Shaping a minibinder against an IrrE-like protein from Thermoprotei

The target was an IrrE N-terminal-like domain-containing protein from Thermoprotei, possibly a single domain of the full protein. Its site was mostly helical. A hydrophobic patch formed by P75, F76, L105, I108 and M109 was bordered by acidic E70 and E71 and basic K98, R102 and K112, with a loop carrying K52 and L54 nearby.

Target sequence: MSNSSMPEEIVRAYAVYLIVKRDSEKALSVLSRYYGILTPRIRIGLPKKHSKALGCYDPVKKTICLRSSEEYGNPFVVLHEYYHHLRNSRREYPGNEKYANRYALKSIMYFKELVRTGIRLDKVFDSL

The starting binder, 94 residues long, met this site with four strands and their loops.

Starting sequence: QIDEERVKEVERLMIKYLEENGYEVIEVEEFVLPNENGEERVQMVFMVDDGDEDDPEPVFIVKIDADGNAYYISGSGFEEVPFSEVFASLSLAQ

Structure prediction before any mutation:
């Protein structure tokens, strides 16, 4: 039996659901509890050196910084930056942009698969 | 309102140029994002196979605003550039 009461794919899908509903702070908290790491902060506003980016991660302050309100509800960008936090917190995670992109995209695909199953979505998330 | 014909046009152009440049498009994930003014943008994420089995599949991202303007999202640092710059670059490889 796995050590988690919920598969990682379901937790990541729930995080996508929360981000789309603009509850991104809760999404980060849910993910961080699952991985057993500190919940990163999230804010709108970029450091000067990253002013053209959509988002970035500050590993010292453990903060996800987003360019705008649009990106705050963008599960791809939020989860891309969360992967950098996960890697900063757990050394076994690979450390390049392709892995962050894969993490974000796979999480979105998990969510869309759950949505495709329709009326069971709220039952799944209520068990979390 | 999002112009659905424009979205499909951009998707077809992007798939065509990715495949002409040696990528196999595996998946296209599309979703709608609100912006600060309540105007929506469409984001399309293209996952491709470039033949490298050791690394995760490359991802290419395009956003299209309500006026039909398209933007490519650079992989390094998530920088938005006009799609015409990406489109011209891809066509030069033909």
């Amino acid at each position: 039996m796995s050590n988690s009461s919920m598969p990682e794919e379901i937790v990541r899908a729930y995080a996508v659901y929360l981000i789309v509903k603009r509850d991104s702070e809760k999404a980060l908290s849910v993910l961080s509890r699952y991985y057993g790491i500190l919940t990163p902060r999230i804010r709108i506003g970029l450091p000067k050196k990253h002013s053209k980016a959509l988002g970035c991660y500050d590993p010292v302050k453990k903060t996800i910084c987003l360019r705008s309100s649009e990106e705050y509800g963008n599960p791809f960008v939020v989860l891309h930056e969360y992967y950098h936090h996960l890697r900063n917190s757990r050394r076994e995670y690979p450390g390049n942009e392709k892995y962050a992109n894969r993490y974000a995209l796979k999480s979105i695909m998990y969510f869309k698969e759950l949505v495709r199953t329709g009326i069971r979505l709220d039952k799944v998330f209520d068990s979390l | 309102q999002i112009d659905e014909e424009r979205v499909k046009e951009v998707e077809r152009l992007m798939i065509k140029y990715l495949e002409e440049n040696g990528y196999e498009v595996i998946e296209v994930e599309e979703f709608v994002l609100p912006n600060e003014n309540g105007e929506e943008r469409v984001q399309m994420v293209f996952m491709v196979d470039d033949g490298d089995e050791d690394d995760p599949e490359p991802v290419f991202i395009v956003k299209i605003d309500a006026d039909g303007n398209a933007y490519y999202i650079s992989g390094s640092g998530f920088e938005e550039v006009p799609f015409s710059e990406v489109f011209a670059s891809l066509s030069l490889a033909q």

Nothing was tested at the bench: all structures and effects on binding came from a model. Each variant was built on the running best, initially the starting design, and compared with it. Swaps always refer to binder residues.

The first variant was V32I+P56D. V32, in strand 1, had no steady target contact, while P56, in a loop, rested against the target's K98, Y99 and R102. Predicted affinity was essentially unchanged, and the swaps were not kept. I32 also made no steady contact, and D56 only grazed the target's E97. The binder's E57 now leaned on K98, perhaps offsetting the lost proline packing.

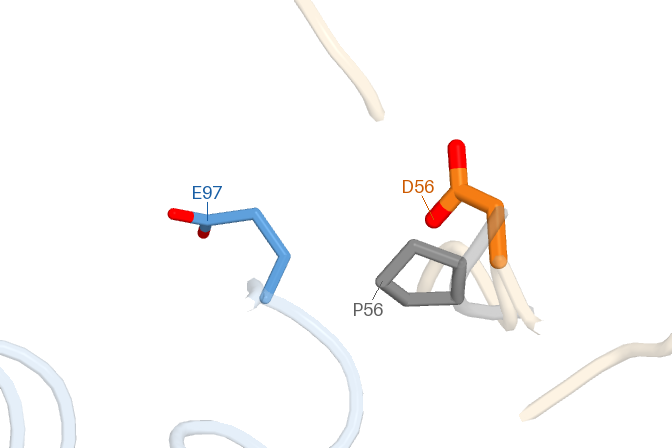
P56D near target E97, with the old side chain gray, the new one orange and target residues blue. In every panel, a dashed line is a polar contact in that particular model; the discussion ignores those that don't recur across predictions.

In E36P+Q43I, loop residue E36 had only brushed the target's S68 and S69, and Q43, in strand 2, had hydrogen-bonded to its N74. The variant was predicted to bind about as well and was set aside. P36 settled against the target's R22 and S69, while I43, whose side chain cannot hydrogen-bond, hardly reached N74. Gain and loss may have cancelled.

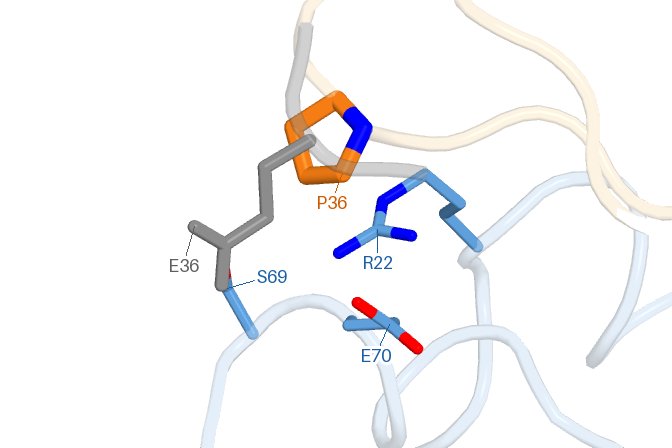
E36P with target R22, S69 and E70.

E36L+K63A changed the same loop residue along with K63 in strand 3, which had formed salt bridges with the target's E70 and E71. Predicted affinity decreased sharply, and the pair was discarded. The model could not place the binder with confidence. Removing a positive charge from beside two glutamates was a plausible cause, especially as position 36 had tolerated proline, but neither swap was tested alone.

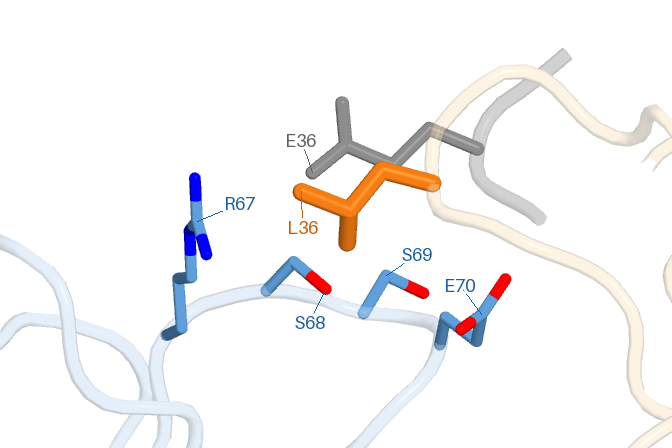
E36L with target R67, S68, S69 and E70.

G77H replaced a loop glycine that lay at the fringe of the target's A53 and L54. Predicted affinity held about level, so the starting design stayed. The histidine merely skimmed the target's K52, A53 and L54, apparently finding no partner for its ring.

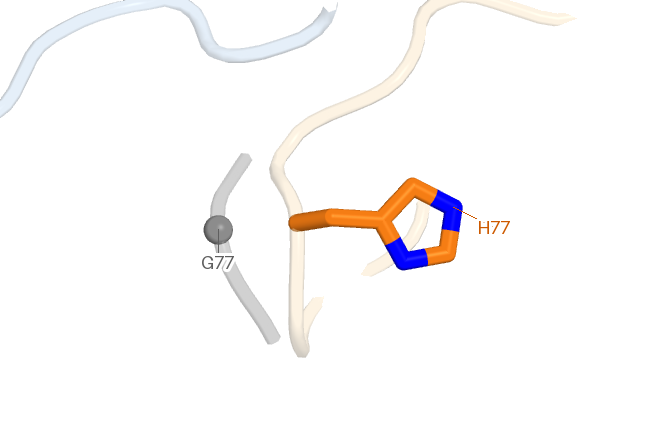
G77H, with no target residue near enough to be drawn.

L33A+E57A shortened two side chains. L33, in strand 1, had lain against the target's E70 and N74, and loop residue E57 had formed a salt bridge with its R102. This variant was predicted to bind worse and was dropped. Both alanines made only glancing contact. The binder's D55 also lost its bridge to K98, and P56 came away from Y99 and R102. Either truncation could have been responsible.

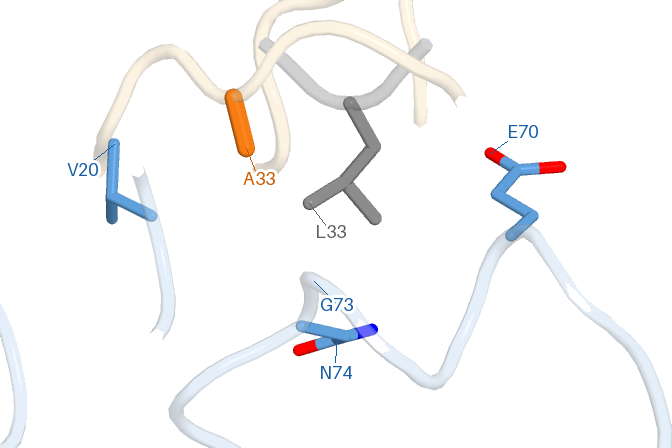
L33A with target V20, E70, G73 and N74.

V45L altered a strand 2 residue that sat on the target's F76 and L105. Predicted affinity increased, making this the running best. Leucine touched the same two residues, so its extra carbon and longer reach probably filled the hydrophobic space more snugly.

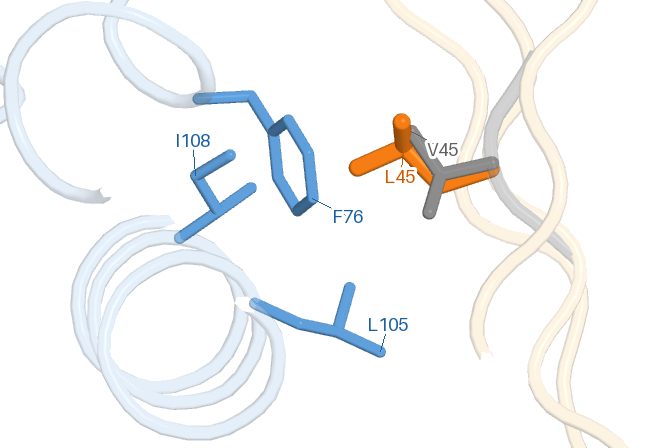
V45L with target F76, L105 and I108.

E29M came next. E29, in strand 1, had rested on the target's L105 and M109 and formed a salt bridge with its K112. The variant was predicted to bind better, and the swap was carried forward. Methionine gave up the bridge but reached I108 as well as L105 and M109. A flexible nonpolar chain likely suited this patch better than a carboxylate, which is costly to shield from water.

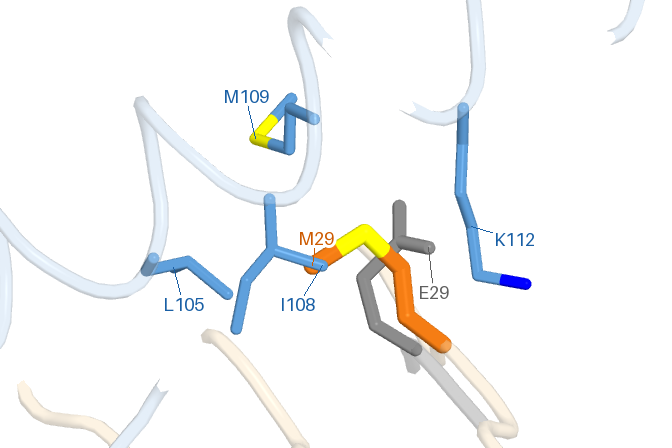
E29M with target L105, I108, M109 and K112.

E79F replaced a loop glutamate lying against the target's K52. Predicted affinity decreased, and the glutamate stayed. Phenylalanine touched both K52 and A53, but that wider contact may have been a poor trade for a negative charge beside a lysine.

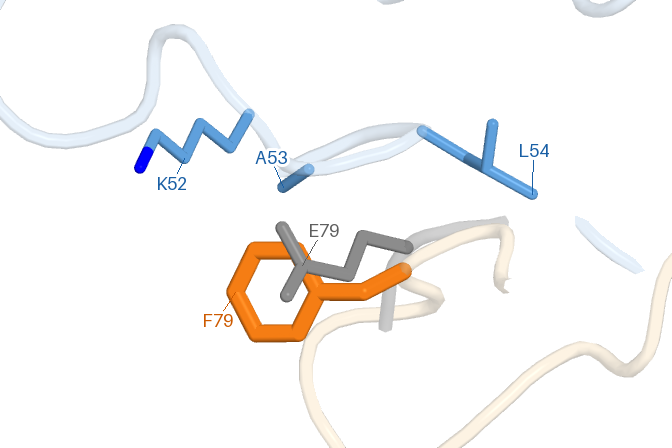
E79F with target K52, A53 and L54.

S76V+G77H changed adjacent loop residues. S76 had no steady target contact, and G77 only grazed the target's A53. The pair was predicted to bind better and joined the running best. The loop rearranged: V76 took over from the binder's F78 a backbone hydrogen bond to the target's L54, and nestled against its F76, V77 and H80. H77 hydrogen-bonded to the target's E81 and E97. Since G77H alone had done little in the starting design, valine may have positioned the loop so that histidine could reach these acids.

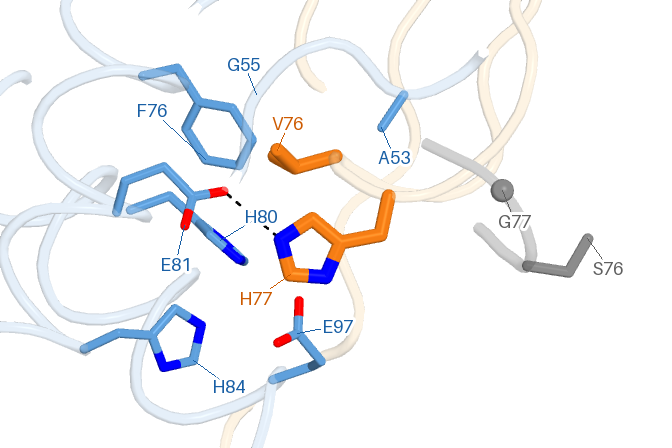
S76V+G77H with target A53, G55, F76, H80, E81, H84 and E97.

P58R changed a loop proline at the edge of the target's K98. There was no clear change in predicted affinity, and the swap was not adopted. Arginine scarcely reached the target's N101, and the binder's P56 lost contact with Y99 and R102. As in the first variant, that packing seemed dispensable.

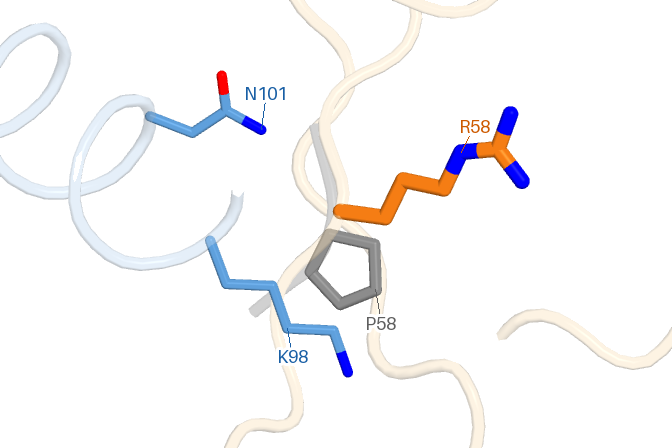
P58R with target K98 and N101.

N21Q+Y72F made conservative swaps in helix 1 and strand 4, where neither residue had steady target contact. The variant was predicted to bind far worse and was rejected. Neither new residue made steady contact either, and the small shifts elsewhere did not explain the result. An effect on the binder's own fold was possible.

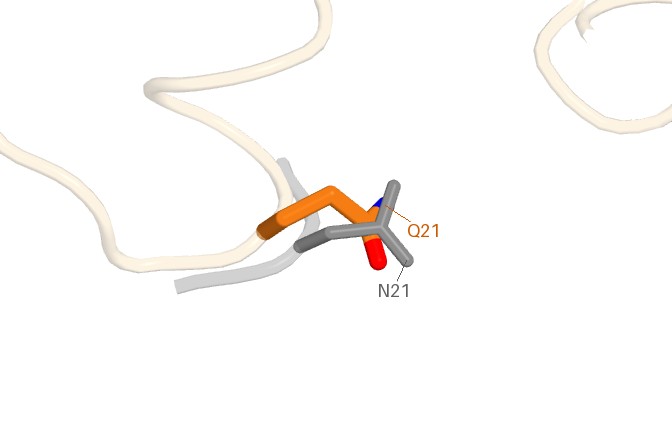
N21Q, with no target residue near enough to be drawn.

H77S replaced the histidine that hydrogen-bonded to the target's E81 and E97. Predicted affinity decreased, so histidine was retained. Serine only brushed the target's A53. The binder's V76 lost its hold on L54, F76 and V77, and F78 resumed its former place. This suggested that V76 and H77 depended on each other, with neither glycine nor serine long enough to anchor the loop on the acids.

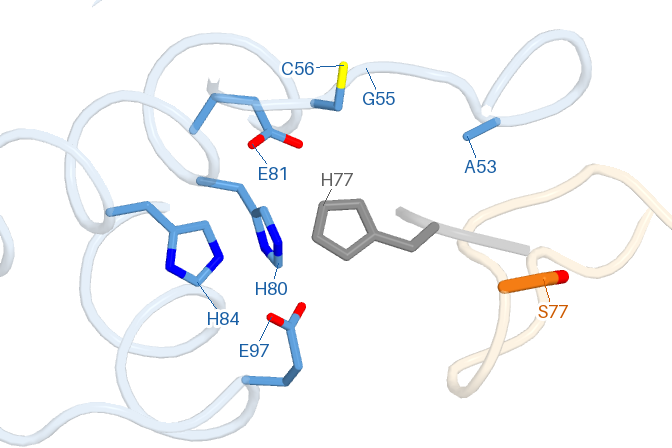
H77S with target A53, G55, C56, H80, E81, H84 and E97.

S89E altered a helix 2 residue without steady target contact. The variant was predicted to bind much as before and was not kept. The glutamate also stayed clear of the target, which probably explained the indifference.

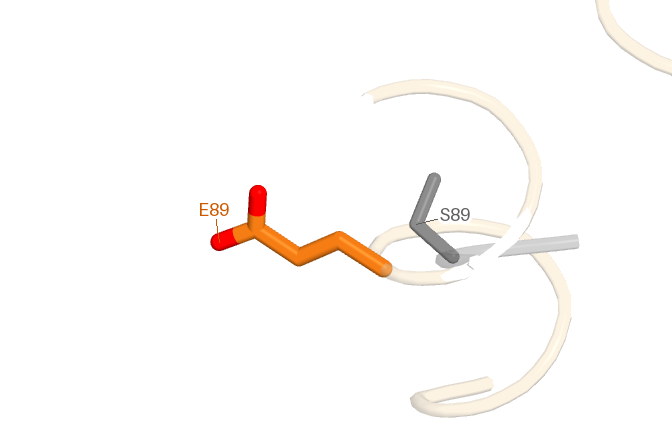
S89E, with no target residue near enough to be drawn.

F31L+P34I changed strand 1 twice. F31 had sat on the target's P75 and I108, while P34 had skimmed its V20, R22 and E70. Predicted affinity increased, and both swaps were carried forward. L31 kept the same partners, the backbone of I34 hydrogen-bonded to the target's R22, and the binder's N35 and E36 engaged S69. Removing proline may have freed the strand to lie closer, though a better fit by leucine could not be excluded.

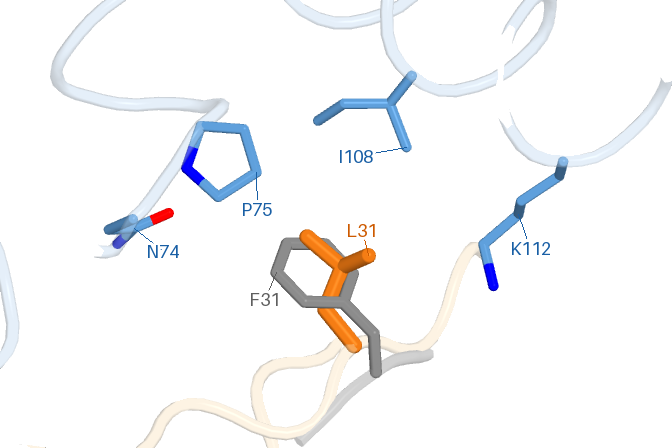
F31L with target N74, P75, I108 and K112.

In N35G+M47K, N35 of strand 1 had rested on the target's S69 and E70, and M47 of strand 2 on its L105. The pair was predicted to bind worse and was left behind. Glycine kept little contact, while lysine still lay on L105. The binder's D52 gained a salt bridge to K98, but E57 lost its bridge to R102. Either the lost packing or the new charge might have been the cause.

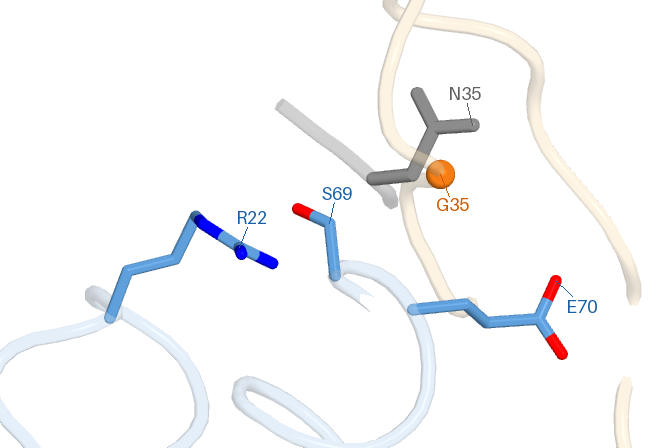
N35G with target R22, S69 and E70.

N35G was then made alone, again replacing the asparagine against the target's S69 and E70. Predicted affinity stayed about the same, and the running best stood. Glycine again made little contact, and the binder's E36 lost its backbone hydrogen bond to S69. This pointed to M47K as the likely cause of the previous decrease, perhaps because it put a positive charge on hydrophobic L105, near the target's R102.

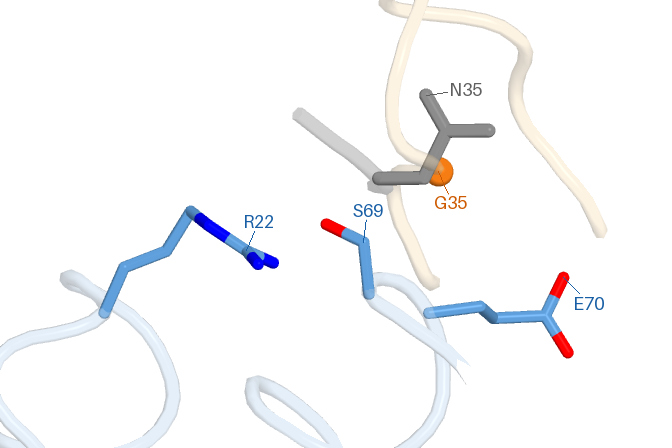
N35G on its own with target R22, S69 and E70.

The overall best design carried E29M+F31L+P34I+V45L+S76V+G77H. It was predicted to bind far better than the starting design, with a confidently modelled interface.

Final sequence: QIDEERVKEVERLMIKYLEENGYEVIEVMELVLINENGEERVQMLFMVDDGDEDDPEPVFIVKIDADGNAYYISGVHFEEVPFSEVFASLSLAQ

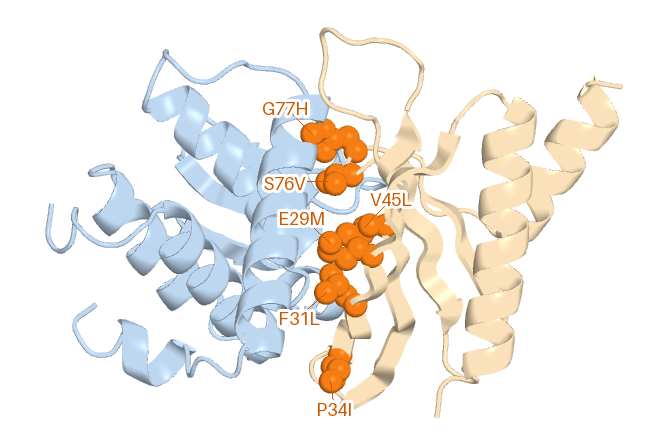
The whole final complex, with the target pale blue, the binder pale orange and side chains that differ from the start as orange spheres.

The predictions favored nonpolar side chains at binder positions 29, 31, 45 and 47, covering the target's P75, F76, L105, I108 and M109. Methionine at 29 and leucine at 45 each helped alone, while leucine at 31 helped only as tested, together with isoleucine at 34. They also favored valine at 76 paired with histidine at 77, joining the target's L54 backbone and F76 to its E81 and E97. Around this core they favored complementary charges: an acid at 79 facing the target's K52 and, less certainly, an acid at 57 facing R102 and lysine at 63 facing E70 and E71.

The predictions argued against phenylalanine at binder position 79, serine at 77 and probably lysine at 47. They also disfavored L33A+E57A, E36L+K63A and N21Q+Y72F, although the responsible swap in each pair remained unknown, and the last showed that residues away from the interface were not automatically safe to change.